Target, an anti-sigma factor antagonist from bacteria: MNLTARSEGTIKVISVSGFLDAGEVVRFRDEFLVETADENVILLDCSKLEYLDSSGLAALVNIYKNLTARGGKLAICGFSESILRVLKFTKLDRVFTIAEDFEEAKAKLLS
Starting binder, a 72-residue minibinder: NNEEEEEKQLALELVIKLFFKKIFENPKIDYDEAERQTKKSIRKLRKKYGLSKKKFEILLEAAEEFFNELRQ

A model of the two together, with the target as the first chain:
């Protein structure tokens, strides 16, 4: 798993690639916190995410909970169809702000 | 093994589903109360569906994993 960060105007963009599984969740959570500590408008780009298991999904709920608790916003884009099916089963498709691609996610965050 | 790992993943997915079902059923519920109600529902599942001791323990471990993660 690799996590990179950049700023696009008022939006902090976090791009995640590779495997987000039980072996990576501590590193993911810690790196996400470091990169977003002073940011309230976050775009999580998962377009290069190859694999997400249920432990990784729990970590996504954690970052969502902590960010929204401080008044922040999160939009996520680029999920594969297999990941979207898990989100529907877990009802996280009703929790997360999900967009098909990067530009749609930006639009949802600025609206 | 792969079967045991699949059971653990499905158990964690079920815990997440049960948790957010509580939130959607009561929009004013907070996460702490949703956790309490989810744990209560999990304990009822053993009796209702006659889960083996092993399957119930996997489900309890998944619940602990999920709620511990949420506290990080």
């Amino acid at each position: 798993m690799n996590l990179t960060a950049r700023s696009e105007g008022t939006i902090k963009v976090i791009s995640v690639s590779g495997f987000l599984d039980a072996g990576e969740v501590v590193r993911f959570r810690d790196e996400f916190l470091v990169e977003t500590a002073d940011e309230n408008v976050i775009l999580l780009d998962c377009s290069k995410l190859e694999y997400l298991d249920s432990s990784g999904l729990a970590a996504l709920v954690n970052i969502y909970k902590n960010l929204t608790a401080r008044g922040g916003k999160l939009a996520i884009c680029g999920f594969s169809e297999s990941i979207l099916r898990v989100l529907k089963f877990t009802k996280l498709d009703r929790v997360f702000t999900i967009a098909e691609d990067f530009e749609e996610a930006k639009a949802k965050l600025l609206s | 093994n792969n079967e045991e790992e699949e059971e653990k993943q499905l158990a964690l997915e079920l815990v997440i589903k049960l948790f957010f079902k509580k939130i959607f059923e009561n929009p004013k519920i907070d996460y702490d109360e949703a956790e309490r109600q989810t744990k209560k529902s999990i304990r009822k599942l053993r009796k209702k569906y006659g889960l083996s001791k092993k399957k119930f323990e996997i489900l309890l471990e998944a619940a602990e994993e999920f709620f511990n993660e949420l506290r990080q």

Proteins of this family help control transcription by binding anti-sigma factors. The site on the target joins a greasy strip to a charged rim. L57, A58, V61, V86, F89, L92 and V95 supply the nonpolar surface, S54 and N62 offer hydrogen bonds, and R29, K65, K91 and R94 bring positive charge, with D53 as a lone acid near S54. The binder lays helix 1 and helix 3 across this surface, and helix 2 reaches it through Y31. In helix 1, I16 packs against L57, T90 and L92, while F20 covers V61, L92 and V95. In helix 3, F66 sits on A58 and V61, and E69 forms a salt bridge with R29. Structures and outcomes alike are computed, not measured: each effect comes from comparing how a structure prediction model rates the interfaces.

The first variant carries two mutations in helix 1, L to M at position 12 and F to L at position 20. Predicted affinity decreases sharply, and the starting design stays the best. L12 had packed on the target's S54 and F20 on V61, L92 and V95. The variant has no reliably modelled placement, so its contacts can't be read. Losing the aromatic ring at 20 may matter, but the two mutations can't be separated.

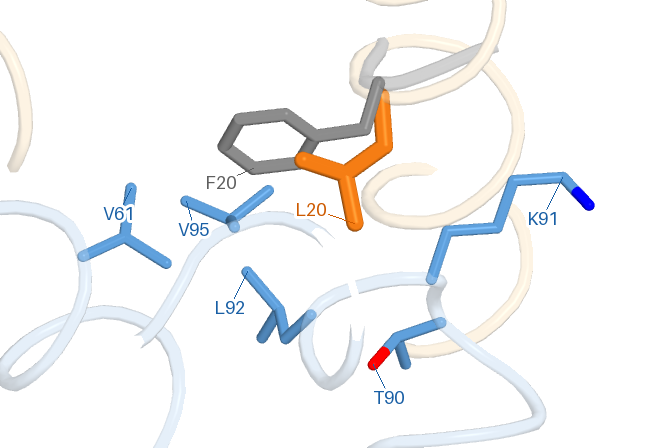
Close-up of F20L, modelled onto the earlier design's pose, with the old side chain in gray, the new one in orange and target residues V61, T90, K91, L92 and V95 in blue. These views use one predicted model apiece and draw its polar contacts as dashes; the text counts only contacts that most of the models share.

The next variant changes Y to L at position 31, the helix 2 contact. It is predicted to weaken binding by a large margin, so the starting design is kept. Y31 rests on the target's K65, and the model finds no trustworthy pose once it is gone. Leucine has neither an aromatic face nor a polar group to offer a lysine, which is a likely reason.

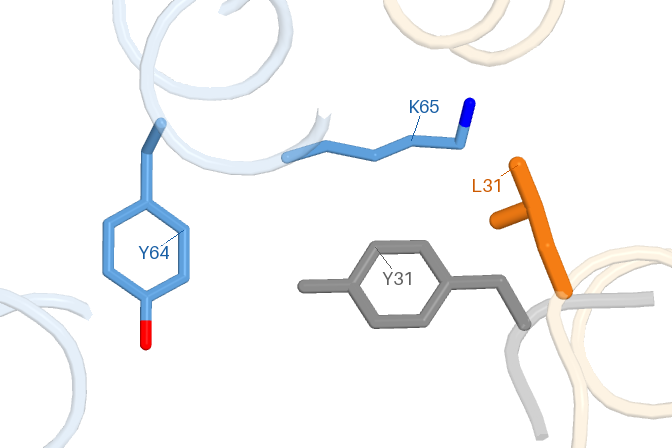
Close-up of Y31L, modelled onto the earlier design's pose, near target residues Y64 and K65.

Two mutations come next in helix 1: Q to N at position 9 and F to L at position 24. The modelled interface improves greatly, and this variant becomes the best design so far. Q9 had made only glancing contact around S54. N9 hydrogen-bonds to S54 through its own backbone, and its side chain bonds to both the backbone and the side chain of S54. L24 keeps K91 and R94 but gives up V95. The new hydrogen bonds probably help, though the pair shares the credit.

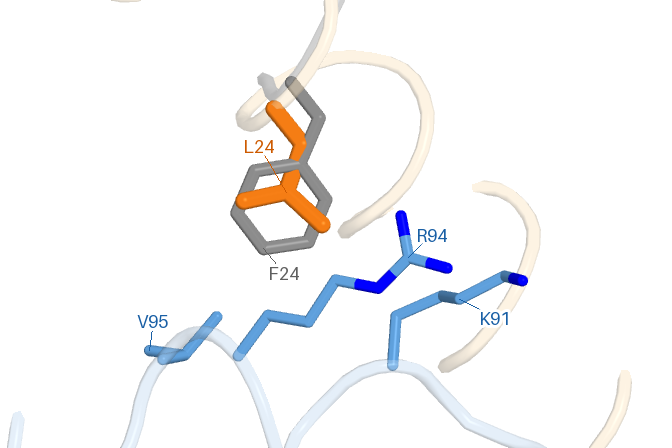
Close-up of F24L beside target residues K91, R94 and V95.

Now L becomes G at position 12 and K becomes S at position 17, both in helix 1. Predicted affinity decreases by a large amount, and the best design so far is unchanged. L12 had packed on S54, and K17 on F89, T90 and K91. No dependable pose emerges for the variant. Serine is too short to replace lysine's long reach, which may contribute, but the glycine could matter as well.

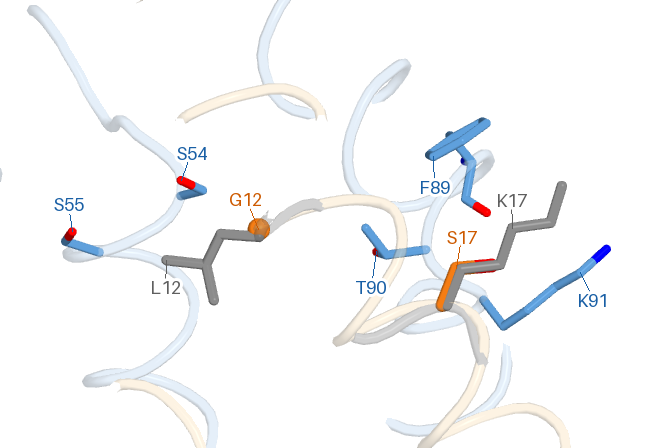
Close-up of K17S and L12G, modelled onto the earlier design's pose, with target residues S54, S55, F89, T90 and K91.

At position 13, also in helix 1, E is replaced by I. This mutation is predicted to strengthen binding, and the variant is carried forward. E13 had packed on V86 and F89; I13 packs on S54 and F89. Nearby, the side chain of K17 now hydrogen-bonds to the backbone of F89, although it also sits close to the like charge of K91. A nonpolar side chain plausibly suits F89 better than a charged one.

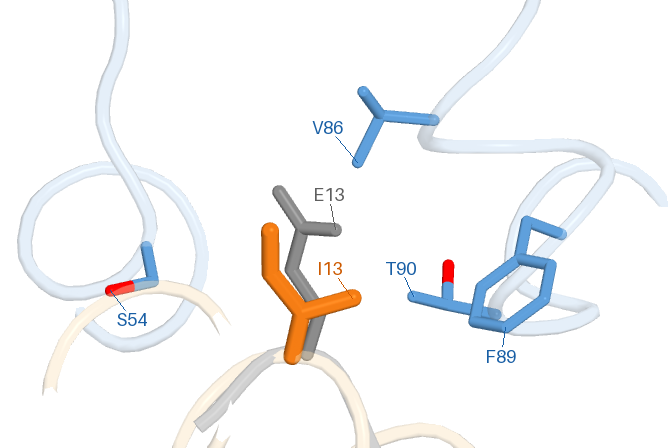
Close-up of E13I with target residues S54, V86, F89 and T90.

The following variant puts W in place of L at position 70, in helix 3. The modelled interface deteriorates badly, and the mutation is dropped. L70 had packed on V61 and N62, with a backbone hydrogen bond to K65. W70 keeps that bond and V61, and adds packing on K65, but N62 is lost and Y31 no longer touches K65. The sheer size of tryptophan may be crowding Y31 out.

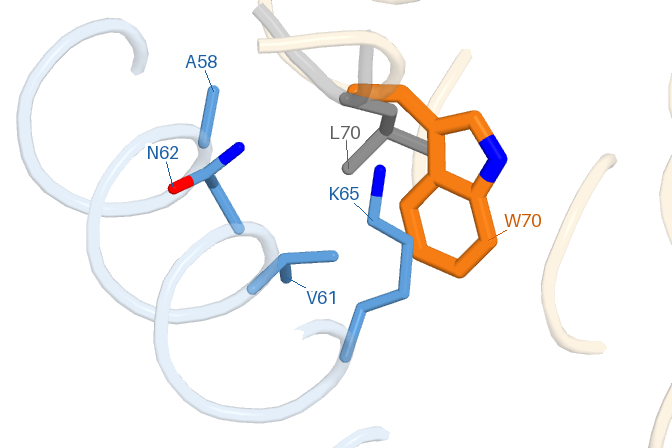
Close-up of L70W with target residues A58, V61, N62 and K65.

Two acids then enter helix 1 together, N to E at position 9 and I to E at position 13. Binding is predicted to weaken greatly, and the best design so far stands. E9 still hydrogen-bonds through its side chain to S54, but lies close to the like charge of D53. E13 returns to V86 and F89, and K17 loses its hydrogen bond to the F89 backbone. Since I at 13 was already predicted to beat E there, undoing it probably explains part of the loss; the share of E9 is unknown.

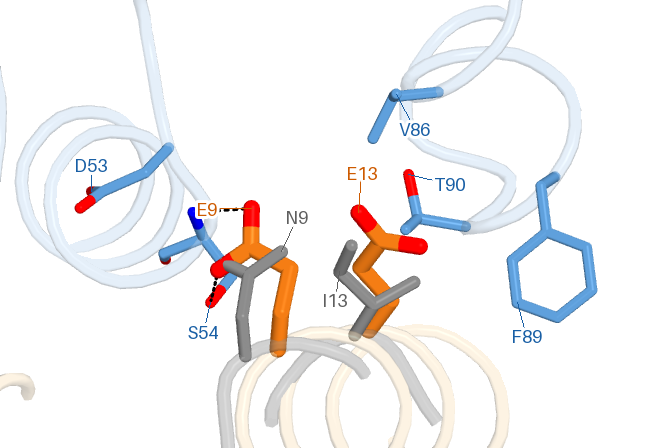
Close-up of I13E and N9E with target residues D53, S54, V86, F89 and T90.

In the middle of helix 3, F changes to M at position 66. Predicted affinity decreases strongly, so F66 stays. Its ring packs on A58 and V61, at the greasy center of the site. With methionine the model settles on no reliable arrangement. Methionine is also nonpolar, so the missing piece may be the aromatic ring itself.

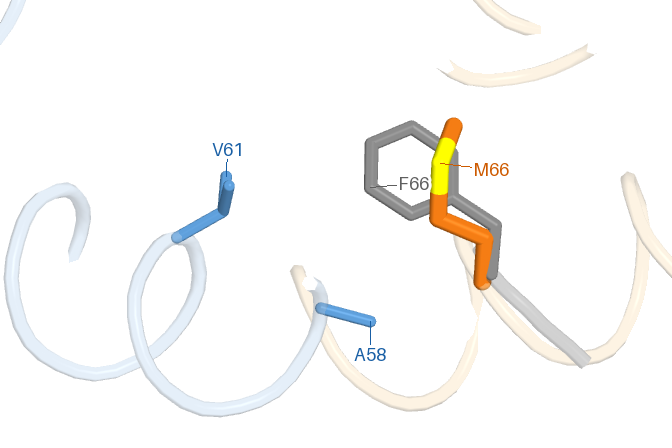
Close-up of F66M, modelled onto the earlier design's pose, against target residues A58 and V61.

The next variant pairs L to F at position 24, restoring the original residue, with Y to F at position 31. It is predicted to bind far more weakly, and neither mutation is kept. Yet F24 packs on K91, R94 and V95 just as L24 does here, and F31 still packs on K65. These contacts don't explain the drop. The loss of tyrosine's hydroxyl is one possible factor, but the mutations are not separated.

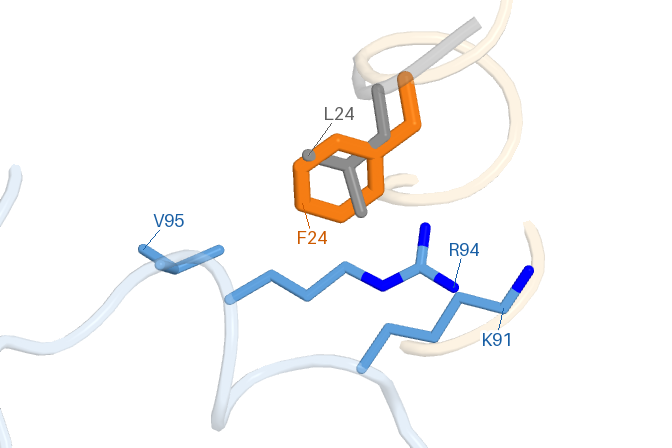
Close-up of L24F with target residues K91, R94 and V95.

Position 9 is tested alone with N to H. Predicted affinity is essentially unchanged, and N9 remains in the best design so far. The histidine gives up the hydrogen bonds involving the backbone of either partner, keeps one to S54 and gains packing on D53. One polar side chain stands in for another, which may be why the change is neutral.

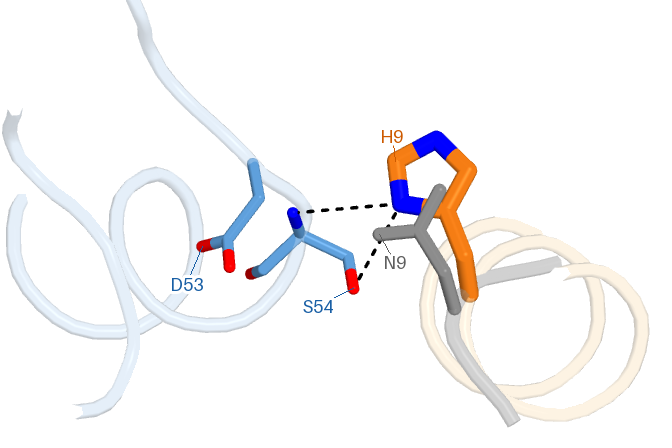
Close-up of N9H with target residues D53 and S54.

N to K at position 9 is then combined with Q to S at position 72, in the loop after helix 3. The modelled interface deteriorates markedly, and the variant is set aside. K9 barely meets the target and has none of asparagine's hydrogen bonds to S54. S72 still packs on R29 and gains a backbone hydrogen bond to N62. The lost bonds at 9 are the likelier cause, though the pairing leaves that open.

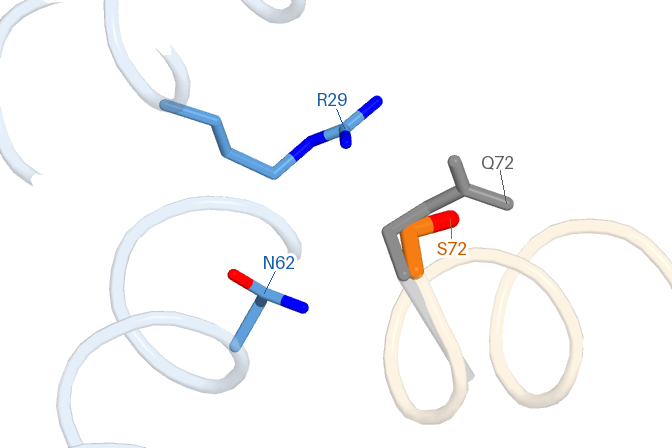
Close-up of Q72S with target residues R29 and N62.

L to G at position 12 comes back, this time with K to R at position 17. Predicted affinity increases, and this variant becomes the best design so far. G12 only grazes S54. R17 keeps every contact of K17: the hydrogen bond to the F89 backbone, the packing on F89 and T90, and the closeness to K91. Elsewhere I13 leaves S54, E65 loses its hydrogen bond to S55 and L70 leaves N62, so the contacts don't account for the gain. Glycine at 12 is evidently tolerable when 17 stays long and basic.

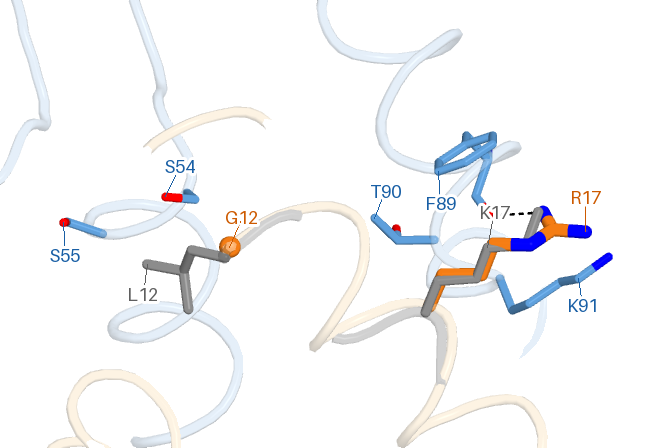
Close-up of K17R and L12G with target residues S54, S55, F89, T90 and K91.

Next, I becomes Y at position 16 and L becomes N at position 70. The pair is predicted to weaken binding severely, and the best design so far holds. I16 fills the patch formed by L57, T90 and L92, and L70 packs on V61. The variant yields no pose worth reading. Both mutations bring polar groups to nonpolar surroundings, a plausible reason, but their effects can't be told apart.

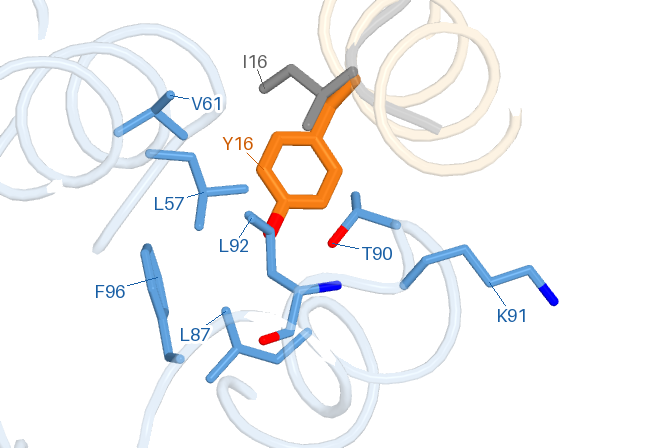
Close-up of I16Y, modelled onto the earlier design's pose, with target residues L57, V61, L87, T90, K91, L92 and F96.

Position 9 is revisited with N to D. Predicted binding stays about level, and N9 is retained. D9 keeps the side-chain hydrogen bonds to both the backbone and the side chain of S54, while I13 packs on S54 again. The cost is a like charge close to D53, which may offset any benefit.

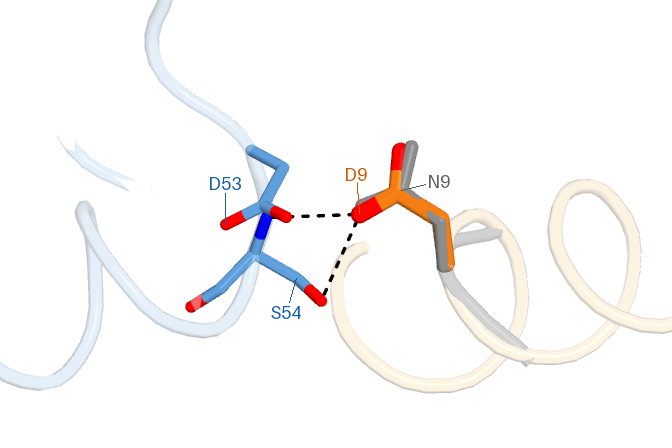
Close-up of N9D with target residues D53 and S54.

Two neighbors in helix 3 change together, E to L at position 69 and L to D at position 70. Predicted affinity decreases, plainly though not drastically, and the variant is rejected. L69 keeps A58 and A59 but loses the salt bridge with R29. D70 gives up V61 and gains a salt bridge with K65. One charge pair replaces another, so the lost nonpolar packing on V61 may tip the balance.

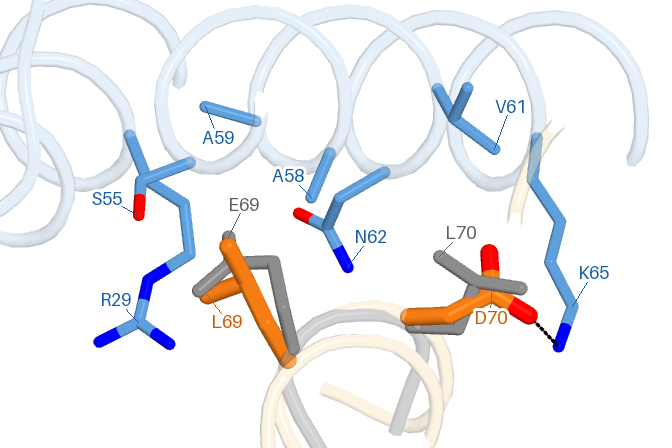
Close-up of E69L and L70D with target residues R29, S55, A58, A59, V61, N62 and K65.

The next variant joins F to M at position 20 with L to F at position 70. The modelled interface is about as good as before, so the best design so far is unchanged. M20 leaves V61 but reaches T90 while keeping L92 and V95. F70 stays on V61, adds packing on K65 and has backbone hydrogen bonds to N62 and K65. Both positions remain nonpolar, which probably explains the small effect.

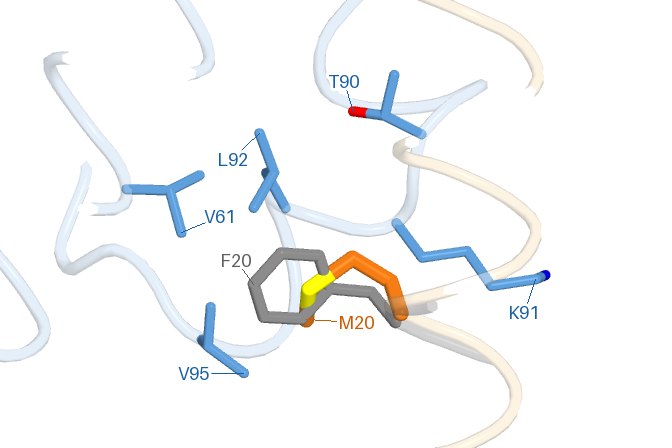
Close-up of F20M with target residues V61, T90, K91, L92 and V95.

F to L at position 20 is now paired with Y to D at position 31. No clear change in binding is predicted, and neither mutation is adopted. L20 trades V61 for K91 and keeps L92 and V95. D31 forms a salt bridge with K65, a sensible charge match where leucine had nothing comparable to offer. L70, however, loses its backbone hydrogen bond to K65.

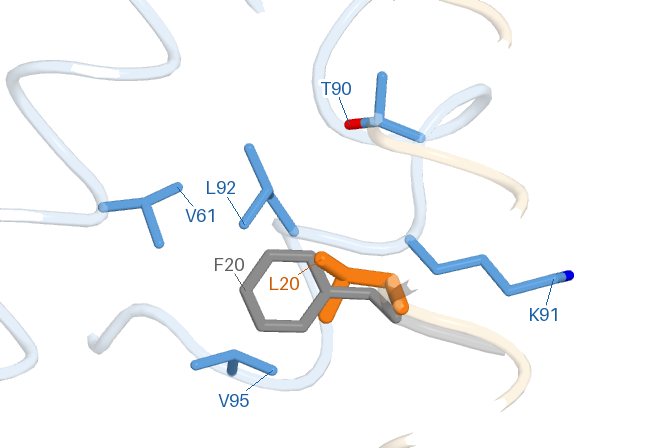
Close-up of F20L with target residues V61, T90, K91, L92 and V95.

Finally, G changes to D at position 12. Predicted affinity decreases steeply, and G12 is kept. Glycine barely touches S54, yet with aspartate the model no longer gives a dependable pose. A charged side chain seems unwelcome here, although without readable contacts that remains a guess.

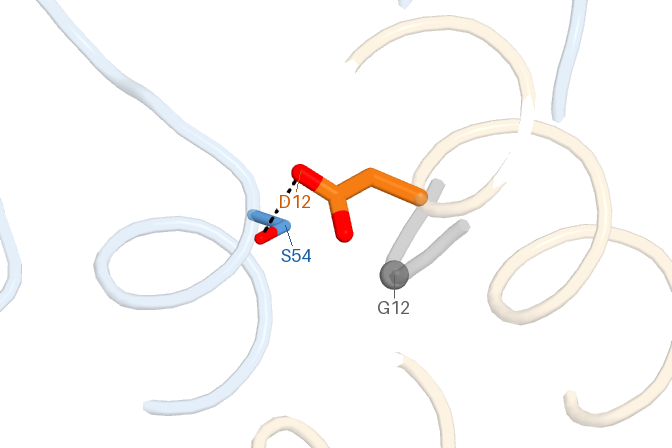
Close-up of G12D beside target residue S54.

The best design overall is therefore the variant that brought in G12 and R17, which also carries N9, I13 and L24. Its interface is modelled with confidence, and its predicted affinity is far above that of the start.

Final design: NNEEEEEKNLAGILVIRLFFKKILENPKIDYDEAERQTKKSIRKLRKKYGLSKKKFEILLEAAEEFFNELRQ

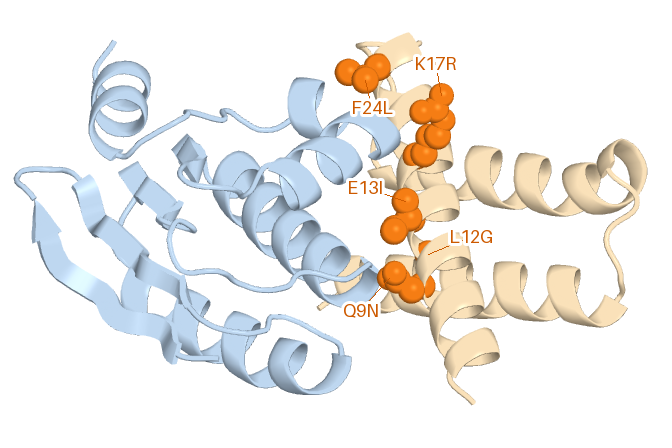
The whole final complex, with the target in pale blue, the binder in pale orange and the side chains that differ from the start shown as orange spheres.

What this target appears to want is a nonpolar core framed by well-matched polar contacts. Along helix 1, the predictions favor isoleucine over glutamate at 13, facing F89, and a nonpolar residue at 16, over L57 and L92. Position 20 also calls for a greasy side chain: phenylalanine is kept, while methionine and leucine each hold level in one pairing. Position 17 favors a long basic residue that can bond to the F89 backbone, and serine there is a risk. Position 12 accepts glycine but apparently not aspartate. Leucine at 24 belongs to every improved design, though its own effect is never isolated.

At 9, a side chain that hydrogen-bonds to S54 is favored; asparagine, histidine and aspartate come out alike, while lysine loses those bonds. At 31, tyrosine is the safe choice against K65, aspartate looks workable and leucine does not. In helix 3, phenylalanine at 66 looks hard to replace. Glutamate at 69 pairs with R29 and is worth keeping, although its removal was tested only alongside a change at 70. There, leucine suits V61 and phenylalanine seems tolerated, but tryptophan is best avoided, and polar residues look doubtful. All of this is what the predictions favor; whether any of these designs binds remains unknown.